The target is the F5/8 type C domain of hemocytin from Bombyx mori.

Target sequence: CSPDNYIDLVMGDEPLPDTAFSASSEFSEIFAPHNARLNRGPTNSGAGSWNPKVNNDKQYIQVELPRREPIYGVVLQGSPIFDQYVTSYEIMYGDDGNTFSTVDGPDGKPKIFRGPIDNTHPVKQMISPPIEAKVVRIRPLTWHDEISLRLEIIGC

Starting minibinder sequence: LKITTLEEARAVFPDQPPTKVKSGGTRTYTWRYGDYLFVVVVDDDDDDDDDDDDVEAIFLIPDRAVLRDRGEFLLQ

Here is the predicted structure of the unmutated complex.
């Protein structure tokens, strides 16, 4: 797949339904995981990001795709309403939501991906080689102020 | 009481300046309101008078720092 042919798997031509998103926890309903859509702002019913119930490195958000896809990267963005964003994270993936592999670095340990440096600008991180997955999970490791994110998944 | 403009929102808190955050064509103003944050979202217009901006959304969000200090179940 050449870069000119990359597609958005979350907010592409047919955006994923809210039911595709889940998380370890949510701070409240207006911070539910389905709000975590790249470049979306707040609405009357949602703050426009996912925020977990507690801020620790045990939290995760995940997206279930309609089918197994080649995944070339992810894009993370911070909160549209607060100066909050995830600065580093791990990516996990699987097919059934029960068994997960971690995207590893060259040393065989989980790769630490760098996230945004502010709440506004999205940061894309490529996965090389690409993974094959139906379920993609983001696990924040470090953050500014609180865990808050919006995301997109790059396929082909 | 209905708040439809940024000027009306500011009038609720005459002695408290808000925290301002900007993202993707919106501006968000946050005031402390007891144990909550009062959050007002407006469209981000270049060179427009901020006080005349129409309110797009209002949230009343539990203040995590205050609730943590009180040992409330919402925070750890």

Every structure and every effect on binding described here is computed, not measured in an experiment.

Problem 1. Briefly, what do phenylalanine in place of the binder's Ala57 and proline in place of its Arg64 do to binding?

Solution. They improve predicted binding, and this design becomes the baseline. On the binder's fourth strand, Ala57 only grazes target Thr43 and Asn44, whereas the larger ring rests against both and against Pro42. In the second helix, Pro64 still touches target Phe27 and Glu146 but gives up arginine's salt bridge to Glu146 and its hydrogen bonds to the Pro52 and Lys53 backbone. Binder Arg68 takes over the salt bridge, and binder Leu67 meets target Phe27.

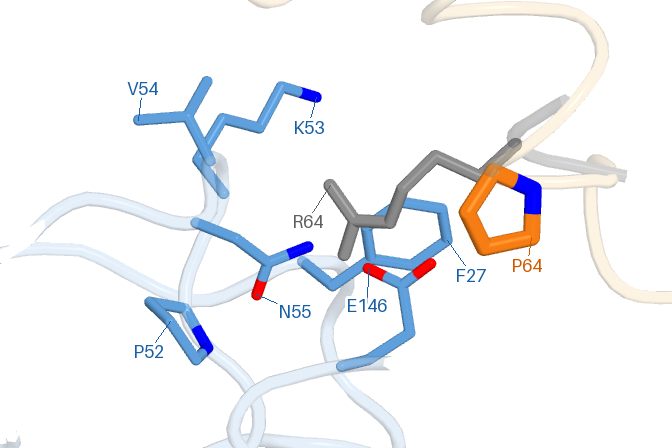
Proline (orange) in place of Arg64 (gray), with target residues including Phe27, Pro52, Lys53 and Glu146 in blue. Throughout, dashed lines are the polar contacts of just the one model drawn; a bond that most other predictions lack is treated as absent in the text.

Problem 2. Would tyrosine in place of Leu37, leucine in place of Val41 and valine in place of Phe57 mature the binder's affinity?

Solution. No, predicted affinity erodes sharply. In the baseline, Leu37 lies against target Phe82, while Val41 and Phe57 share target Pro42. The new design cannot be placed reliably on the target, so crowding from the larger third-strand residues and loss of the ring are only possible explanations.

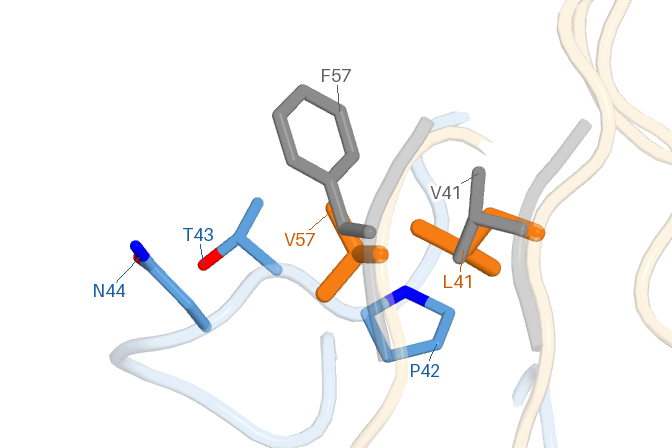
Valine in place of Phe57 and leucine in place of Val41, overlaid near target Pro42, Thr43 and Asn44.

Problem 3. With serine in place of Thr28, aspartate in place of Phe57 and leucine in place of Phe73, does the binder attach better?

Solution. No, it is predicted to attach far less well, and no dependable complex emerges. The baseline sets Thr28 against target Ile81, Phe57 against the target's Pro42 loop and Phe73 against target Val54. A charged aspartate is plausibly a poor substitute for a packed ring, though this design does not separate the changes.

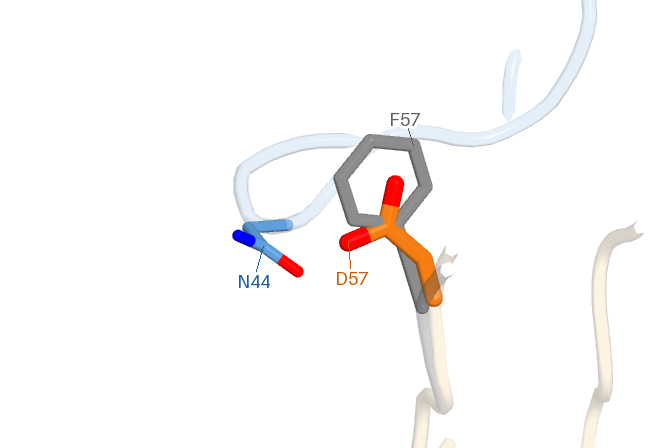
Aspartate in place of Phe57, overlaid near target Asn44.

Problem 4. What follows for binding from threonine in place of binder Val21 and methionine in place of Ile61?

Solution. Decline, and a large one in the prediction. Baseline Val21 touches target Ile81 and Phe82, and Ile61 sits against target Ile30, Phe31 and Phe82. A hydroxyl may be unwelcome on this nonpolar surface, and flexible methionine may fit less snugly than branched isoleucine, but the new placement is too uncertain to tell.

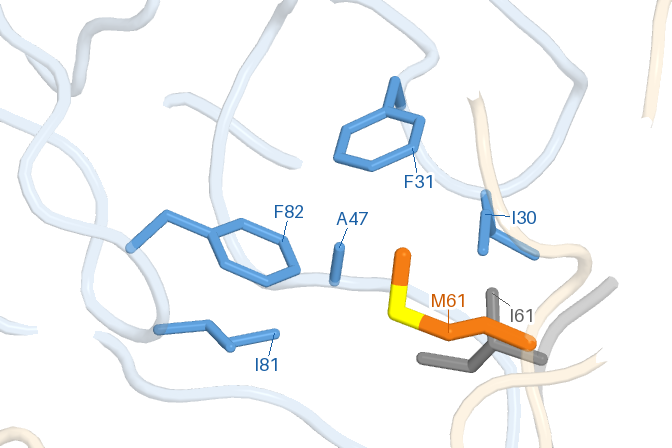
Methionine in place of Ile61, overlaid near target Ile30, Phe31 and Phe82.

Problem 5. Do methionine in place of binder Phe57 and methionine in place of Gln76 leave the target more firmly bound?

Solution. No, about as firmly in the model, so the baseline stands. Met57 keeps target Pro42 and Thr43 but not Asn44, and Met76 merely brushes target Asn55. Elsewhere, contacts are both gained and lost. A long nonpolar chain appears able to stand in for the ring.

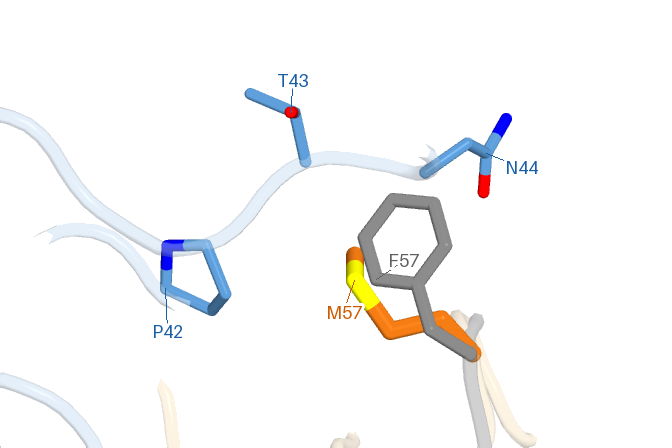
Methionine in place of Phe57, beside target Pro42, Thr43 and Asn44.

Problem 6. Are lysine in place of binder Thr19 and asparagine in place of Gln76 favourable or unfavourable?

Solution. Neither; they look neutral for predicted binding and are not kept. Position 19 has no lasting contact with either side chain. Asn76 reaches target Lys53, and binder Thr28 gains a hydrogen bond to the target's Ile81 backbone, without evident benefit.

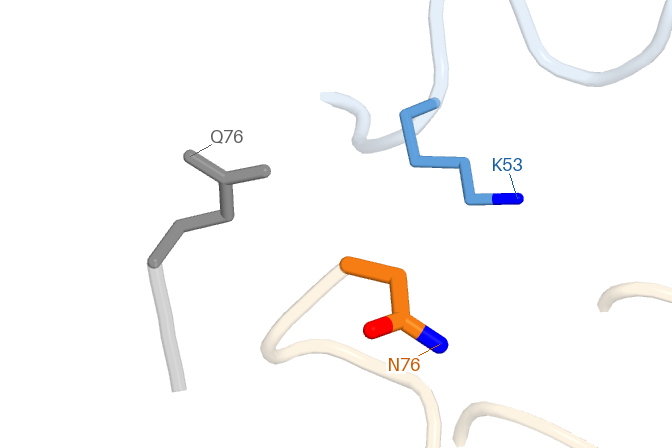
Asparagine in place of Gln76, overlaid near target Lys53.

Problem 7. Briefly, how do glycine in place of binder Thr28 and methionine in place of Ile61 affect binding?

Solution. They severely impair predicted binding, leaving no trustworthy arrangement to inspect. Glycine removes the side chain that meets target Ile81 and may loosen the second strand. Met61 also appears in design 4, which casts suspicion on it, although each time it has a potentially harmful companion.

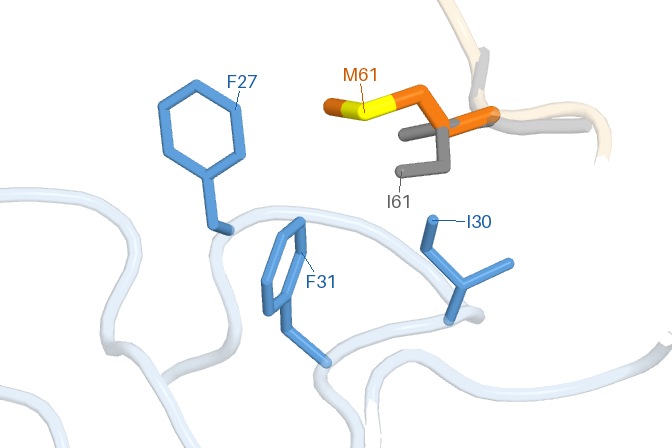
Methionine in place of Ile61, overlaid near target Phe27, Ile30 and Phe31.

Problem 8. Would tryptophan in place of binder Leu37 and leucine in place of Val41 count as affinity-maturing changes?

Solution. No, computed affinity erodes greatly, and the binder's position becomes uncertain. As in design 2, the residues facing target Phe82 and Pro42 both grow. The third strand may have little spare room, but either change could be responsible.

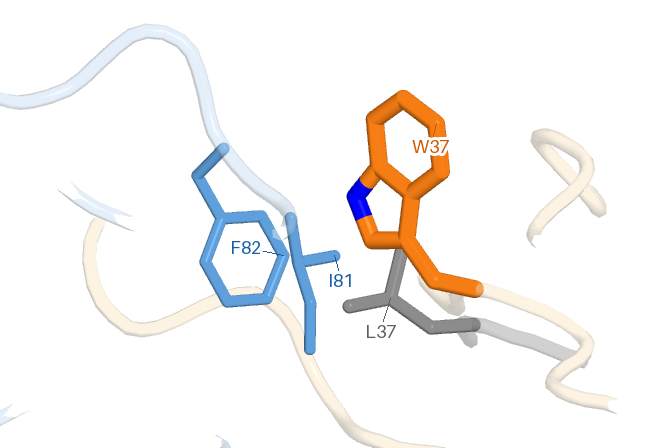
Tryptophan in place of Leu37, overlaid near target Ile81 and Phe82.

Problem 9. Does the binder attach better with aspartate in place of Ser23 and leucine in place of Phe73?

Solution. Yes, it is predicted to attach far better, and both changes enter the baseline. On the first strand, Ser23 touches target Pro80 and hydrogen-bonds to Arg150. Aspartate keeps the Pro80 contact, forms a salt bridge with Arg150 and hydrogen-bonds to target Thr120, which loses its bond to the binder's Lys22 backbone. Loop position 73 moves from target Val54 to Phe27. The charge pairing is an appealing explanation, but Leu73 may contribute too.

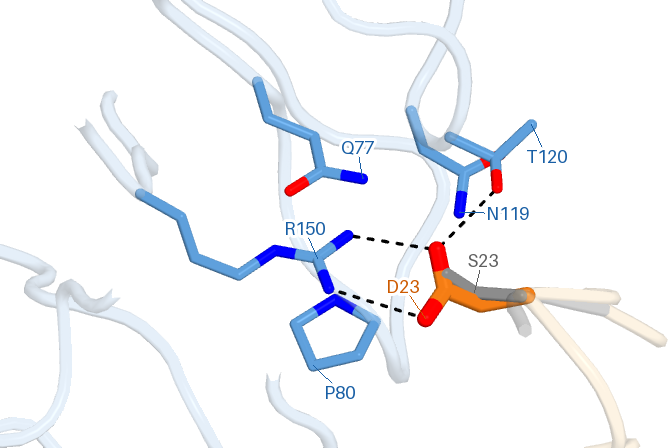
Aspartate in place of Ser23, beside target Pro80, Thr120 and Arg150.

Problem 10. What verdict describes the effect of serine in place of binder Asp23, alanine in place of Phe57 and phenylalanine in place of Leu73?

Solution. Decline, predicted to be steep, with no reliable complex. The changes remove the charge facing target Arg150 and the ring on target Thr43 and Asn44. This sequence differs from design 1 only by Ala57, so a substantial side chain there appears important, at least once Pro64 is present.

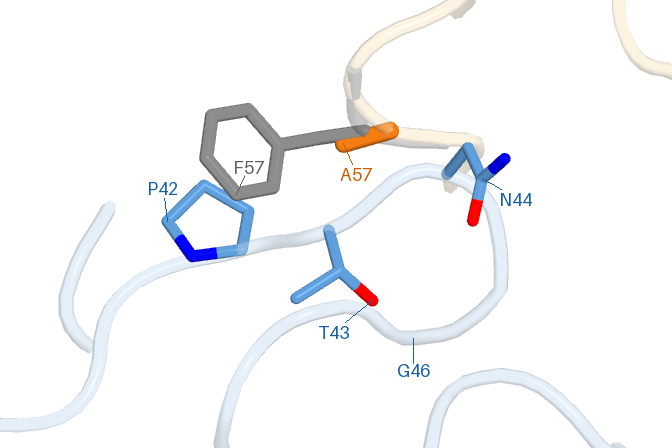
Alanine in place of Phe57, overlaid near target Pro42, Thr43, Asn44 and Gly46.

Problem 11. Is the target held more firmly with serine in place of binder Pro14 and serine in place of Thr28?

Solution. No, it is modelled as held about as firmly, and the baseline stays. Position 14 makes no steady contact before or after. Ser28 preserves the packing against target Ile81 and adds a hydrogen bond to its backbone, suggesting that threonine's methyl group is dispensable.

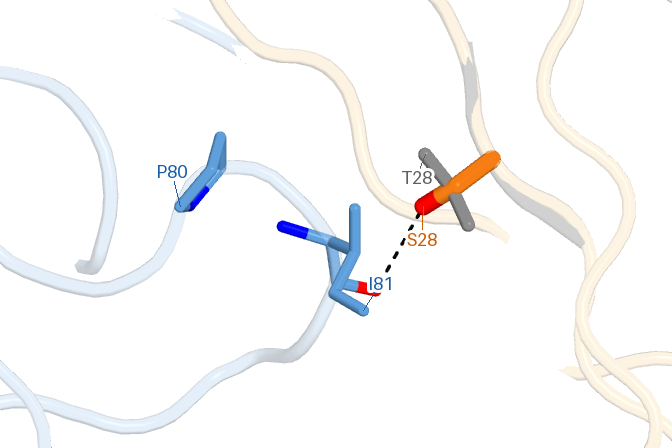
Serine in place of Thr28, beside target Pro80 and Ile81.

Problem 12. Is valine in place of binder Ile3, with tyrosine in place of Phe59, favourable or unfavourable?

Solution. Neither; the prediction is neutral, and the pair is not kept. Position 3 stays off the interface. On the fourth strand, Tyr59 retains target Ile30 and Pro42 and adds hydrogen bonds to the Thr43 and Gly46 backbone. These may only repay the cost of stripping water from the hydroxyl.

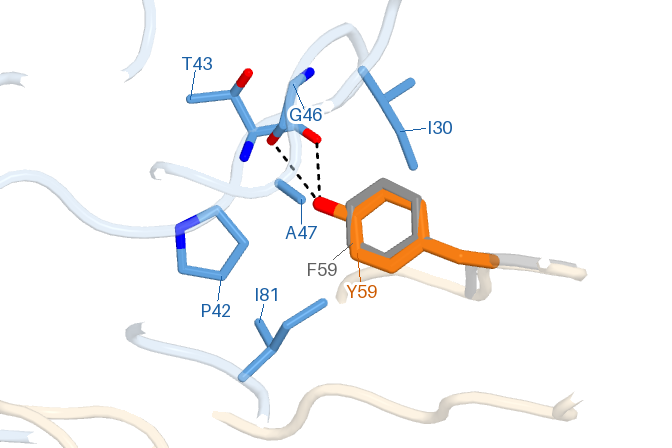
Tyrosine in place of Phe59, beside target Ile30, Pro42, Thr43 and Gly46.

Problem 13. Briefly, what do serine in place of binder Thr28, isoleucine in place of Asp53 and proline in place of Leu74 do to binding?

Solution. They improve predicted binding, and all three join the baseline. Ser28 again hydrogen-bonds to the target's Ile81 backbone, while binder position 53 remains without steady contact. Unlike leucine, Pro74 settles on target Val54, and nearby Gln76 now engages target Asn55 and the Asp145 backbone. Since Ser28 brings no clear gain in design 11, a proline-stiffened tail is a reasonable guess, though an indirect effect of Ile53 is possible.

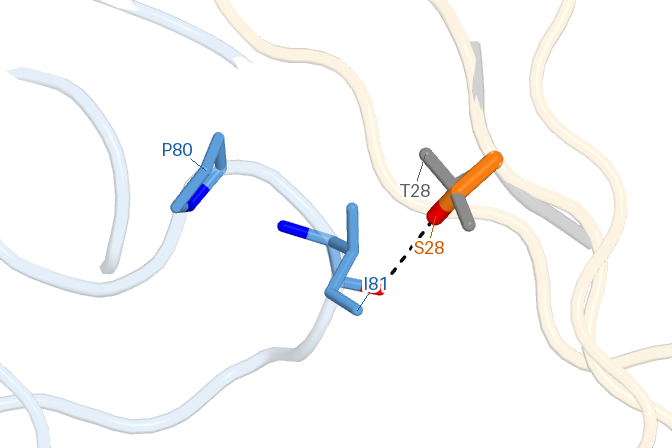
Serine in place of Thr28, with target Pro80 and Ile81.

Problem 14. Would glycine in place of binder Glu7 and tyrosine in place of Phe59 mature affinity?

Solution. No, predicted affinity stays flat and the baseline is unchanged. Position 7, in the first helix, does not engage the target. Tyr59 repeats its bonds to the target's Thr43 and Gly46 backbone, while binder Gln76 loses its packing against target Asn55. Again, extra hydrogen bonds bring no net gain.

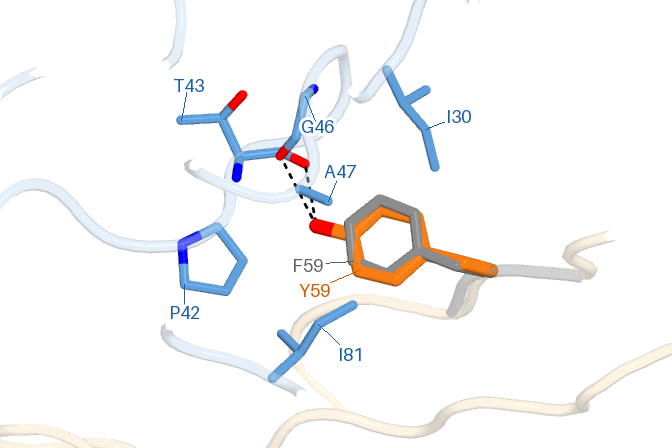
Tyrosine in place of Phe59, with target Ile30, Pro42, Thr43 and Gly46.

Problem 15. With valine in place of Asp51, leucine in place of Phe57 and asparagine in place of Gln76, does the binder attach better?

Solution. No, it is expected to attach about as before, so none is kept. Leu57 covers target Pro42, Thr43 and Asn44 as phenylalanine does, suggesting that nonpolar reach matters more than aromaticity. Asn76 stays with target Asn55 but lacks the bond to Asp145, and loop position 51 finds no steady partner.

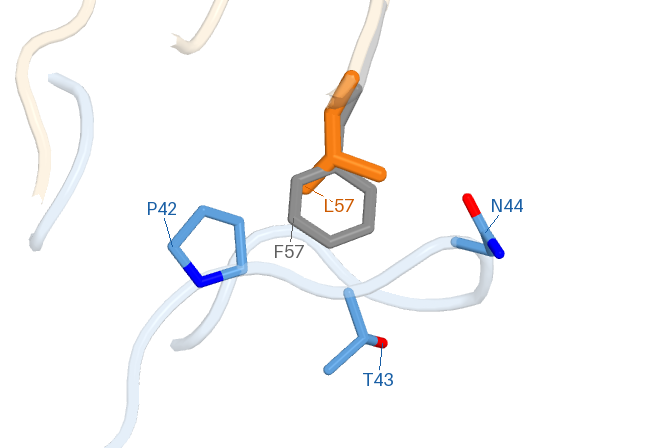
Leucine in place of Phe57, beside target Pro42, Thr43 and Asn44.

Problem 16. What is the binding consequence of leucine in place of binder Val21 and valine in place of Thr30?

Solution. None to speak of in the prediction, and the baseline holds. Leu21 keeps target Ile81 and Phe82 and extends to Asp83 and Asn119, while Val30 makes fuller contact with target Phe82. Binder Lys22 and Gln76 lose hydrogen bonds to target Asn119 and Asp145 respectively, perhaps cancelling the added packing.

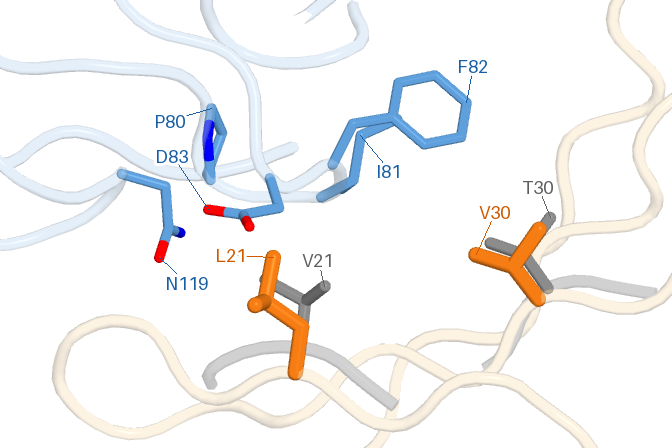
Leucine in place of Val21 and valine in place of Thr30, beside target Ile81, Phe82, Asp83 and Asn119.

Problem 17. Do aspartate in place of binder Glu8 and glutamate in place of Asp69 leave the target more firmly bound?

Solution. No, about as firmly by computation, and neither is kept. Both helical positions retain their negative charge and make no lasting contact with the target, which fits the absence of an effect.

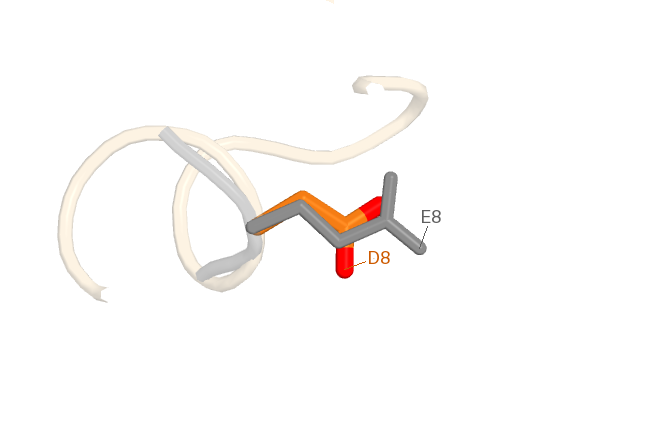
Aspartate in place of Glu8, with no target residue near enough to show.

Problem 18. Are valine in place of binder Ser28 and leucine in place of Phe57 favourable or unfavourable?

Solution. Unfavourable for predicted binding, so the baseline remains. Val28 still touches target Ile81 but has no hydroxyl to bond with its backbone. Leu57 keeps the ring's partners, though binder Phe59 loses target Ile30 and Ala47, and binder Val39 loses target Ile81. Because Leu57 is tolerated in design 15, Val28 is the likelier cause.

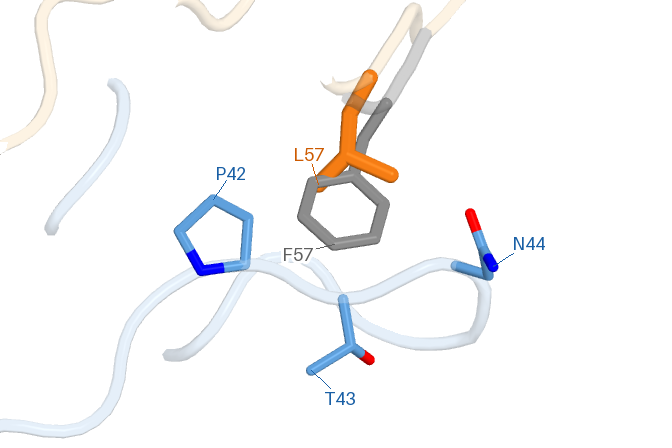
Leucine in place of Phe57, with target Pro42, Thr43 and Asn44.

Design 13 is the best overall and is predicted to bind far better than the start. It carries Asp23, Ser28, Ile53, Phe57, Pro64, Leu73 and Pro74.

Final sequence: LKITTLEEARAVFPDQPPTKVKDGGTRSYTWRYGDYLFVVVVDDDDDDDDDDIDVEFIFLIPDPAVLRDRGELPLQ

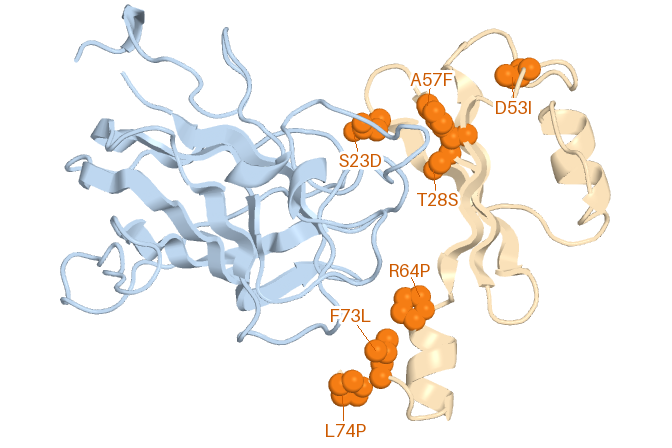
The final complex, with the target pale blue, the binder pale orange and side chains that differ from the start as orange spheres.

The predictions favour a nonpolar sheet face laid across the target's loops. Binder Val21, Leu37 and Val39 cover the target's Ile81 and Phe82 patch, while binder Val41, Phe59 and Ile61 span the surface around target Ile30, Phe31 and Pro42. Position 57 suits a sizeable nonpolar residue such as phenylalanine, leucine or methionine, and position 59 accepts phenylalanine or tyrosine.

Around that face, the favoured design has aspartate at 23 opposite target Arg150, a small hydroxyl-bearing residue at 28 beside the target's Ile81 backbone, and Arg68 paired with target Glu146. Binder Pro62, Pro64 and Leu67 gather on target Phe27, and the tail's Pro74 and Gln76 meet target Val54 and Asn55.

The predictions disfavour designs with alanine, valine or aspartate at 57 alongside Pro64, glycine or valine at 28, methionine at 61, or larger residues at both 37 and 41, although most of these warnings rest on combined changes.